A minibinder against a DUF3870 domain-containing protein

The binder covers a largely nonpolar stretch of β-strands, with polar and charged groups on the helices and loops around it. This surface belongs to a DUF3870 domain-containing protein from Bacillota, and the sequence shown may be a single domain of it.

Target: MNWGSNTKNVLVAGFAQLPKGTTLYEIQKVVGCVLVIDRDTKTIVDASFTFVMGVTNDFISSMVRGKSVENGIQAIVQDIEERFLVPPQRAIIQALRAAYERYCDMHEIN

Starting binder, 86 residues: SQLVTVTVTFEYDGETITESVTIPVDPDREDILFLIEIDGLLYVVIYARLPDDDDPNVLWASIFVLVFDENGRRVGLKFRRVRLPN

Predicted structure:
């Protein structure tokens, strides 16, 4: 899938600090979230997170991919809270929210 | 502003690929997102200005380079942080 071939797609990113004492914190301190959002359908076309292991990244990305953001991200956050049971869970949610907020800012000039 | 070079090394199609991306960072800029396509691979550079965990007077430029293939699968990842002035 070519992300840039659809002119309705936008790319946004967000960061959050990882909890101290986790292995991922010792490697990279922070976690990032990248979202590709179709502005017309208000749907997450694709997502990636900055987990070192590809399997972990594939799992969390698949939970987010295809989801609507039309009414915010609460349903996605709840799904993460229920099914992504890892020490950096809160940081992942924060990074996702930061990326979503950048998407919202693109619709307003501040 | 200052220039920061991030070098990512990853395996793709049985080869080891090393690429470097140079980006301007600025203590006054909050977020940066750059896209670079090289030989069919998409390099996504994301940057944020984040305070240090222990010393609130220390500010980091925190940078990820993510590399995606034509199908959108992530094939590379590199983290770097650089201390920003004052």
């Amino acid at each position: 899938m070519n992300w840039g071939s659809n002119t309705k797609n936008v790319l946004v990113a967000g960061f959050a600090q990882l909890p101290k004492g986790t292995t991922l914190y010792e490697i990279q301190k922070v976690v990032g979230c990248v979202l590709v959002i179709d502005r017309d359908t208000k749907t997450i076309v694709d997502a990636s997170f900055t987990f070192v292991m590809g399997v972990t990244n594939d799992f969390i990305s698949s939970m987010v991919r295809g989801k609507s953001v039309e009414n915010g991200i609460q349903a996605i956050v709840q799904d993460i809270e229920e099914r992504f049971l890892v020490p950096p869970q809160r940081a992942i949610i924060q990074a996702l929210r930061a990326a979503y907020e950048r998407y919202c800012d693109m619709h307003e000039i501040n | 502003s200052q220039l920061v070079t991030v070098t990512v090394t990853f395996e793709y199609d049985g080869e080891t690929i090393t690429e470097s991306v140079t980006i301007p960072v600025d203590p006054d800029r909050e977020d940066i997102l750059f896209l670079i396509e090289i030989d069919g691979l998409l390099y996504v550079v994301i940057y944020a200005r984040l305070p240090d965990d222990d010393d609130p007077n220390v500010l980091w430029a925190s940078i990820f380079v993510l590399v995606f293939d034509e199908n959108g699968r992530r094939v590379g990842l590199k983290f770097r942080r650089v201390r920003l002035p004052n």

Every structure and effect on binding described here is computed, not measured. Edits are always made in the binder, and each mutant is compared with the template, the best design up to that point.

1. With arginine in place of Ala48, the mutant comes out level in the prediction. Both side chains, on the binder's fourth strand, lie against target Phe15. Binder Asp53 gains a salt bridge to target Lys29, while binder Leu50 leaves Phe15, so gains and losses may cancel. The template is unchanged.

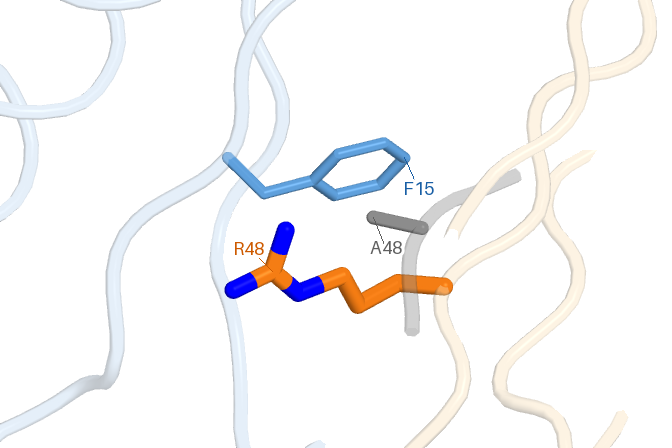
Arginine in place of binder Ala48 beside target Phe15, with the old side chain gray, the new one orange and the target's residues blue. Throughout, dashed lines are the polar contacts of just the one model drawn; the text goes by what most predictions agree on, which may be fewer bonds.

2. Alanine in place of Leu33 comes out ahead in the prediction. On the third strand, the leucine touches target Leu11 and Val12; the alanine keeps only Leu11, but binder Val44 now reaches target Val34. The smaller side chain may let the neighboring strand settle closer. This mutant becomes the template.

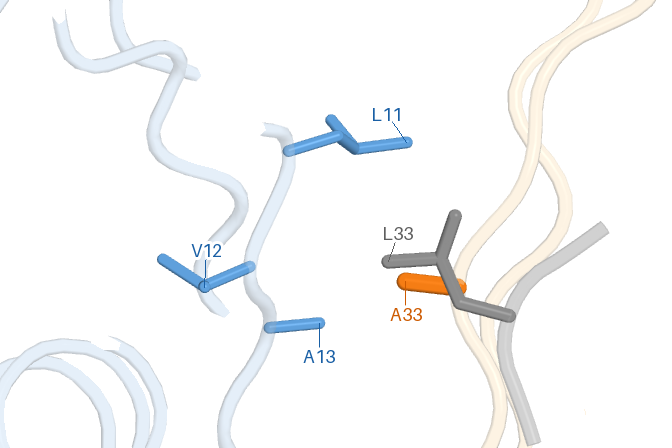
Alanine in place of binder Leu33, with target Leu11, Val12 and Ala13.

3. Histidine in place of Leu77 falls far behind in the prediction. The leucine, on the sixth strand, rests on target Thr50, whereas the histidine only grazes that residue, Gln28 and Phe51. Binder Leu66 also loses target Val34. A flat, polar ring seems a poor substitute for a branched hydrocarbon here.

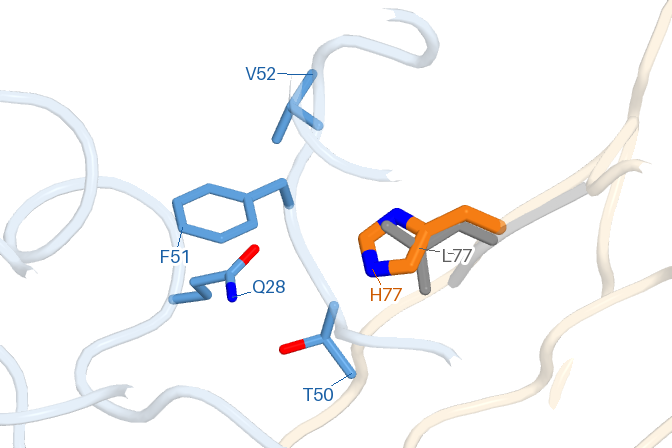
Histidine in place of binder Leu77, with target Gln28, Thr50, Phe51 and Val52.

4. Arginine in place of Ala48, now on the Ala33 template, comes out behind in the prediction. It still meets target Phe15, but binder Leu50 loses that ring, binder Ala33 loses target Leu11, and binder Pro51 loses its backbone hydrogen bond to target Gln17. The effect of this arginine appears to depend on the residues around it.

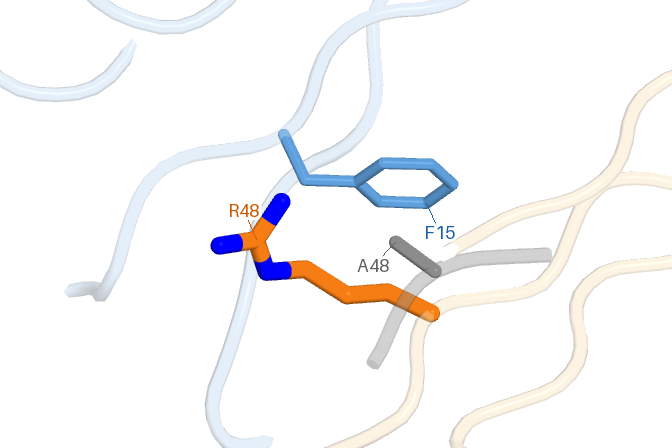
Arginine in place of binder Ala48 on the Ala33 template, with target Phe15.

5. The prediction puts valine in place of Ala48 behind the template. Valine keeps the contact with target Phe15, yet binder Ala33, Leu50 and Pro51 lose the same partners as with arginine. Since an uncharged residue does this too, bulk is a likelier cause than charge on this template.

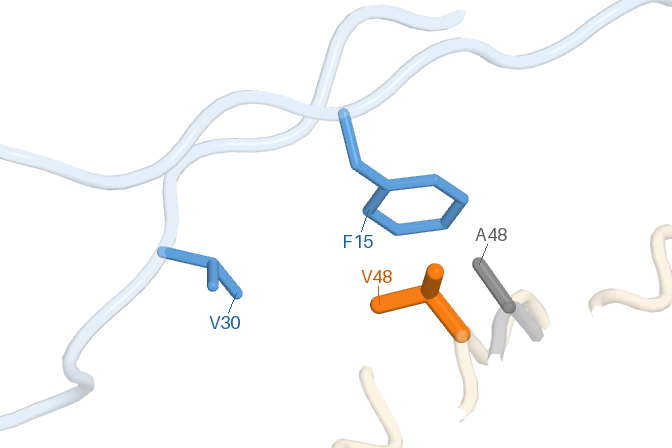
Valine in place of binder Ala48, with target Phe15 and Val30.

6. Methionine in place of Leu42 makes no real difference to the prediction. Leucine, on the fourth strand, touches target Met1 and Trp3; methionine retains only Trp3. One flexible nonpolar side chain apparently serves as well as another here, and the template keeps its leucine.

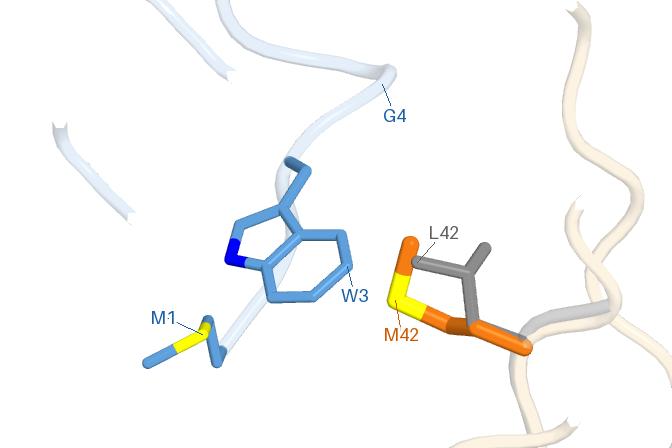
Methionine in place of binder Leu42, with target Met1, Trp3 and Gly4.

7. With lysine in place of Ser62, the mutant comes out far behind in the prediction. The serine, on the fifth strand, sits against target Phe15, while the lysine merely brushes target Gln28. Binder Pro51 and Asp53 lose their hydrogen bonds to target Gln17 and Tyr25. A long, charged chain probably cannot fit where the serine does.

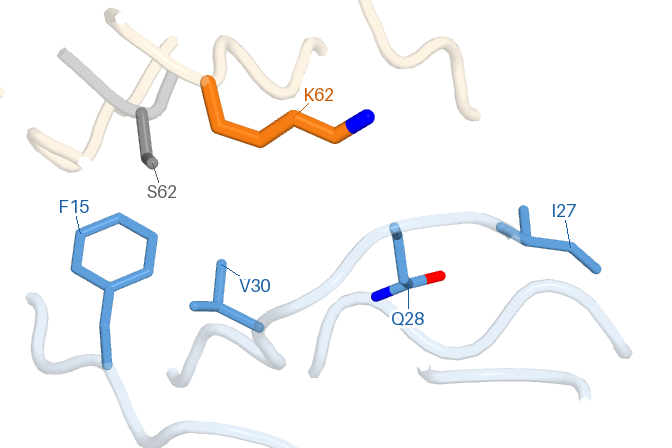
Lysine in place of binder Ser62, with target Phe15, Ile27, Gln28 and Val30.

8. Arginine in place of Leu42, phenylalanine in place of Tyr47 and leucine in place of Arg74 together land far behind in the prediction. No reliable placement of the binder emerges. In the template, Tyr47 hardly meets the target, but Arg74 reaches from a loop to hydrogen-bond with the backbone of target Phe49, Phe51 and Val52. Leucine cannot make those bonds, which makes it a suspect, although the edits are not separated.

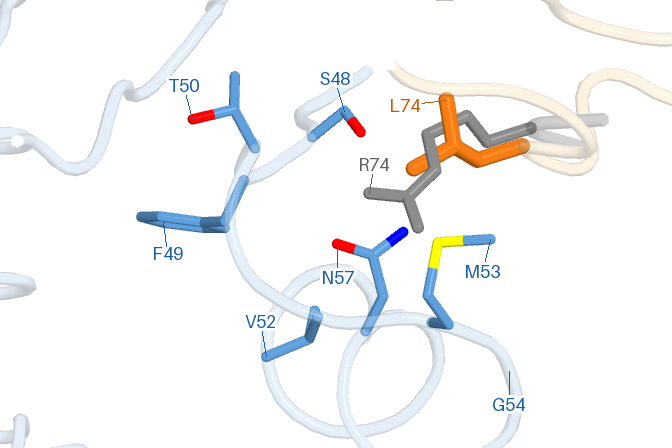
Leucine in place of binder Arg74, with target Phe49, Thr50, Val52 and Asn57 among the residues drawn.

9. A mutant with phenylalanine in place of Leu35, tyrosine in place of Phe64 and alanine in place of Gly72 comes out behind in the prediction. Binder Phe35 adds target Leu11, and binder Ala72 settles on target Met1. Tyr64 keeps much of the phenylalanine's packing and hydrogen-bonds to target Gln28, Thr50 and the Val30 backbone. These additions do not explain the decline; burying a hydroxyl may be costly, but no single edit can be blamed.

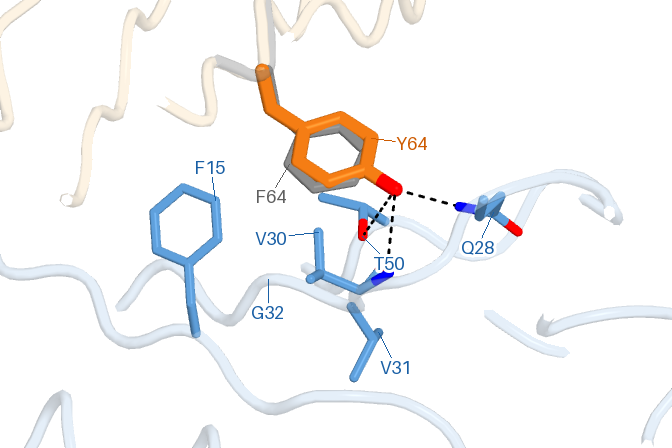
Tyrosine in place of binder Phe64, with target Phe15, Gln28, Val30 and Thr50 among the residues drawn.

10. Tyrosine in place of Leu42 finishes even with the template in the prediction. It gives up target Trp3 and hydrogen-bonds to the backbone of target Met1, while binder Leu35 takes up contact with Trp3. This edge of the interface seems able to rearrange at little cost. The edit is not kept.

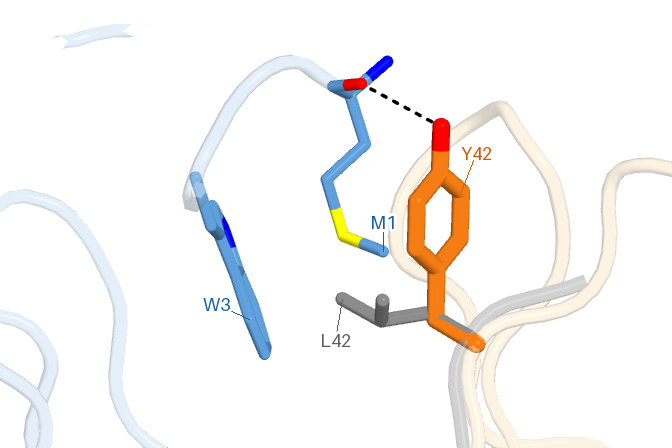
Tyrosine in place of binder Leu42, with target Met1 and Trp3.

11. Phenylalanine in place of Ala48 comes out far behind in the prediction. The ring reaches target Val30 as well as Phe15, but binder Ala33, Leu50 and Pro51 again lose their hold on the target. A rigid aromatic group plausibly crowds this spot more than valine or a flexible arginine does.

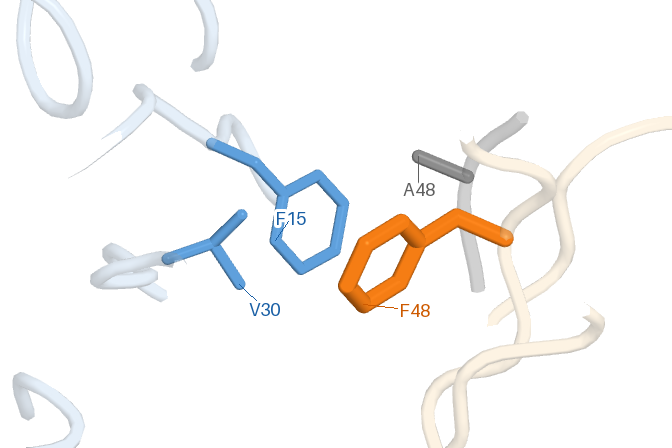
Phenylalanine in place of binder Ala48, with target Phe15 and Val30.

12. The combination of tyrosine in place of Leu42, tyrosine in place of Leu77 and serine in place of Arg81 drops far behind in the prediction. Tyr42 touches target Met1, and Tyr77 hydrogen-bonds to target Gln28 and the Thr50 backbone. Ser81 gives up the arginine's packing on target Lys29, along with their like-charge proximity. Tyr42 alone is neutral, so suspicion falls on the other edits, and Tyr77 would fit the poor showing of histidine there.

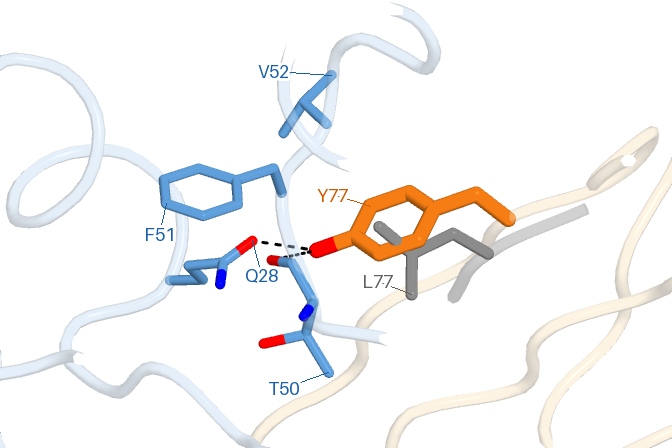
Tyrosine in place of binder Leu77, with target Gln28, Thr50, Phe51 and Val52.

13. Methionine in place of Phe64 leaves the mutant far behind in the prediction. The phenylalanine, on the fifth strand, nestles among target Phe15, Gln28, Val30, Val31 and Thr50; with methionine, the binder's position becomes uncertain. Nonpolar character alone seems insufficient, and the broad, rigid ring probably anchors the interface.

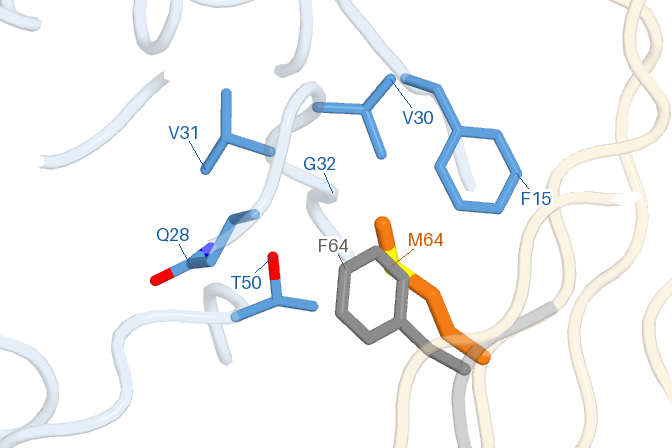
Methionine in place of binder Phe64, with target Phe15, Gln28, Val30, Val31, Gly32 and Thr50.

14. Glutamine in place of Glu70 comes out neither ahead nor behind in the prediction. The glutamate, in a loop, forms a backbone-to-backbone hydrogen bond with target Met1, which the glutamine scarcely contacts. Neither that bond nor the charge appears to matter much, and the template stands.

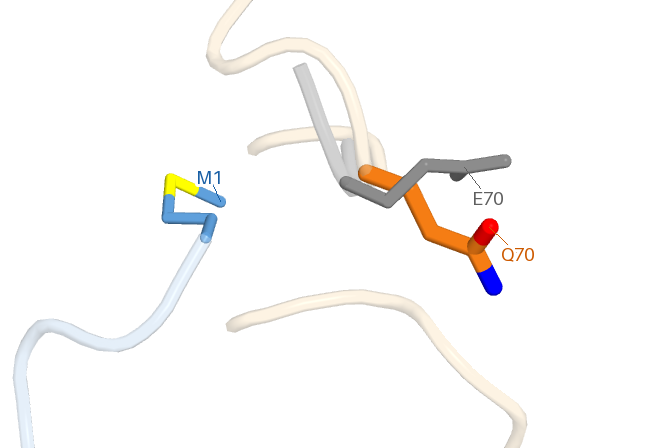
Glutamine in place of binder Glu70, with target Met1.

15. Asparagine in place of Arg74 comes out far behind in the prediction. The hydrogen bonds to the backbone of target Phe49, Phe51 and Val52 disappear, and packing on target Asn57 dwindles to a graze. Asparagine can donate hydrogen bonds but probably lacks the reach. This single edit supports the suspicion about Leu74 in mutant 8.

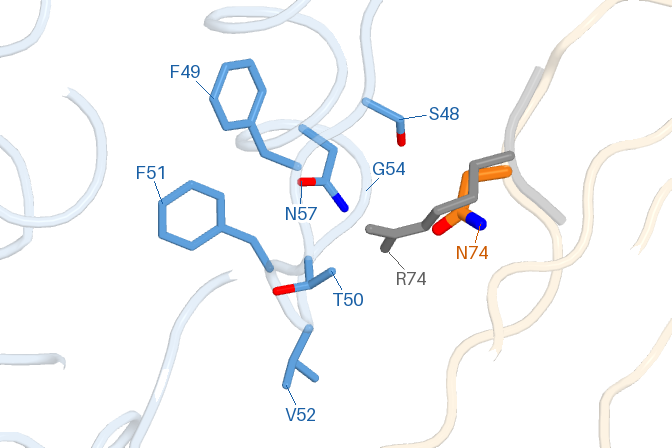
Asparagine in place of binder Arg74, with target Phe49, Phe51, Val52 and Asn57 among the residues drawn.

16. With glycine in place of Ile32, leucine in place of Ala33 and arginine in place of Ala48, the mutant comes out ahead in the prediction. Positions 33 and 48 still touch target Leu11 and Phe15. Binder Leu50 shifts from Phe15 to target Lys29, and binder Asp53 forms a salt bridge with that lysine, though it also nears the like charge of target Glu26. This design differs from mutant 1 only by Gly32, which points to the glycine as important in this setting. Neither residue at position 32 holds a steady target contact, so the effect is presumably indirect. All three edits enter the template.

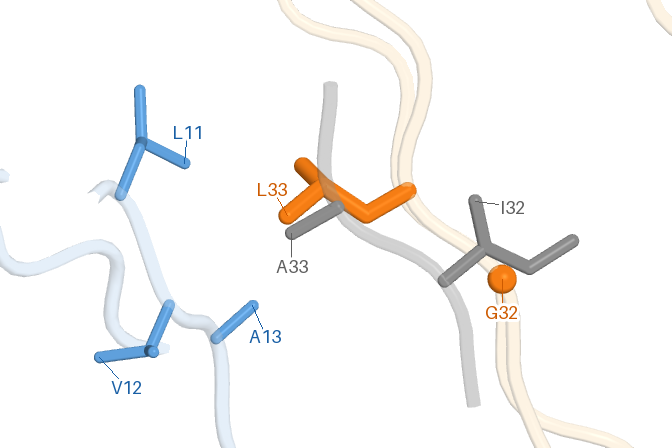
Leucine in place of binder Ala33 and glycine in place of Ile32, with target Leu11, Val12 and Ala13.

17. Leucine in place of Phe68 moves the mutant ahead in the prediction. The phenylalanine, on the fifth strand, touches target Trp3 and Ser48; leucine keeps Trp3 alone. Binder Leu66 now packs against target Ser48 and Thr50, and binder Val44 regains target Val34. Less bulk may allow the strands to seat more closely. The edit is carried forward.

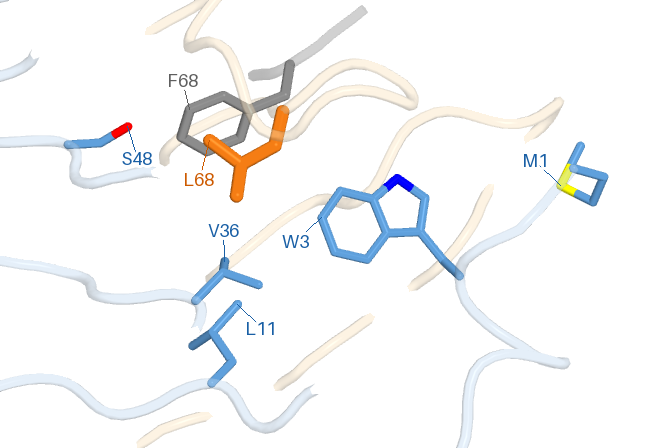
Leucine in place of binder Phe68, with target Met1, Trp3, Leu11, Val36 and Ser48.

18. Valine in place of Ile46, valine in place of Arg48 and tryptophan in place of Leu68 together come out far behind in the prediction. Both valines stay on target Phe15. The tryptophan spreads from target Trp3 to Val34, Val36, Ala47 and Ser48, but binder Val44 loses Val34 and binder Leu50 loses target Lys29. The large ring may prop the surfaces apart, though the valines could share the blame.

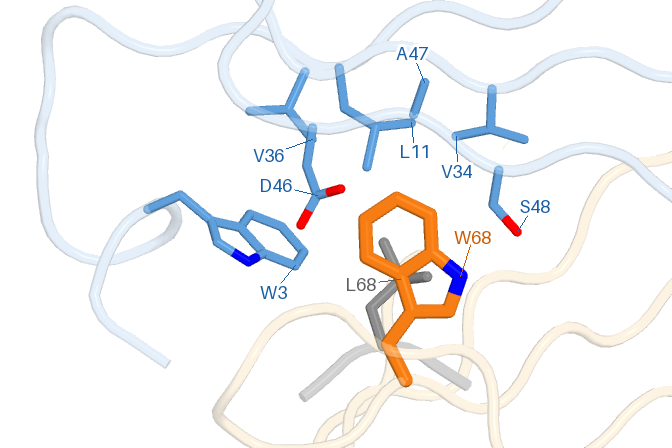
Tryptophan in place of binder Leu68, with target Trp3, Val34, Val36, Ala47 and Ser48 among the residues drawn.

The best design overall is mutant 17, which comes out far ahead of the starting binder in the prediction and has a confidently modelled interface. With Leu33 restored, it differs from the start by Gly32, Arg48 and Leu68.

Final binder: SQLVTVTVTFEYDGETITESVTIPVDPDREDGLFLIEIDGLLYVVIYRRLPDDDDPNVLWASIFVLVLDENGRRVGLKFRRVRLPN

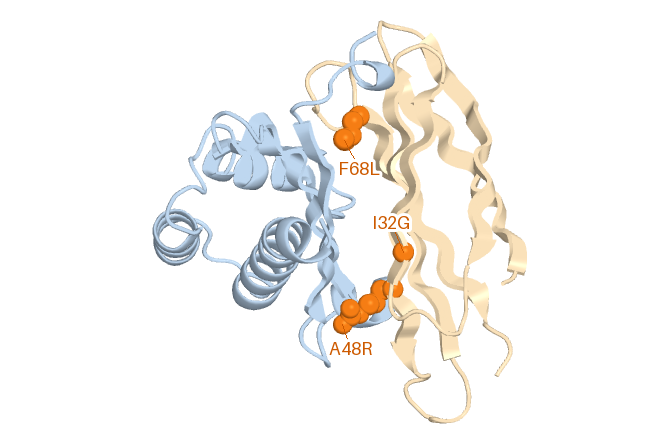
The final complex, with the target pale blue, the binder pale orange and the side chains that differ from the start as orange spheres.

For this target, the predictions favor a binder built around Phe64, Arg74 and Leu77. Position 64 needs an aromatic ring, phenylalanine being the best seen, against target Phe15, Val30 and Thr50. Position 74 needs a long hydrogen-bond donor that reaches the backbone of target Phe49 and Phe51. Position 77 suits an aliphatic side chain on target Thr50.

Around these, the predictions favor moderate size: leucine at 68 beside target Trp3, leaving room for binder Val44 and Leu66 on target Val34, and a small residue at 62 beside target Phe15. Position 48 depends on context, with alanine preferred alongside Ala33 and arginine accommodated alongside Gly32 and Leu33. Binder positions 42 and 70, near the target's amino terminus, tolerate the single edits tried. The things to avoid are lysine at 62, phenylalanine at 48, a polar ring at 77, and the loss of either the ring at 64 or the arginine at 74. A larger side chain that touches more of the target is no assurance of stronger predicted binding, especially when its neighbors lose their contacts in return.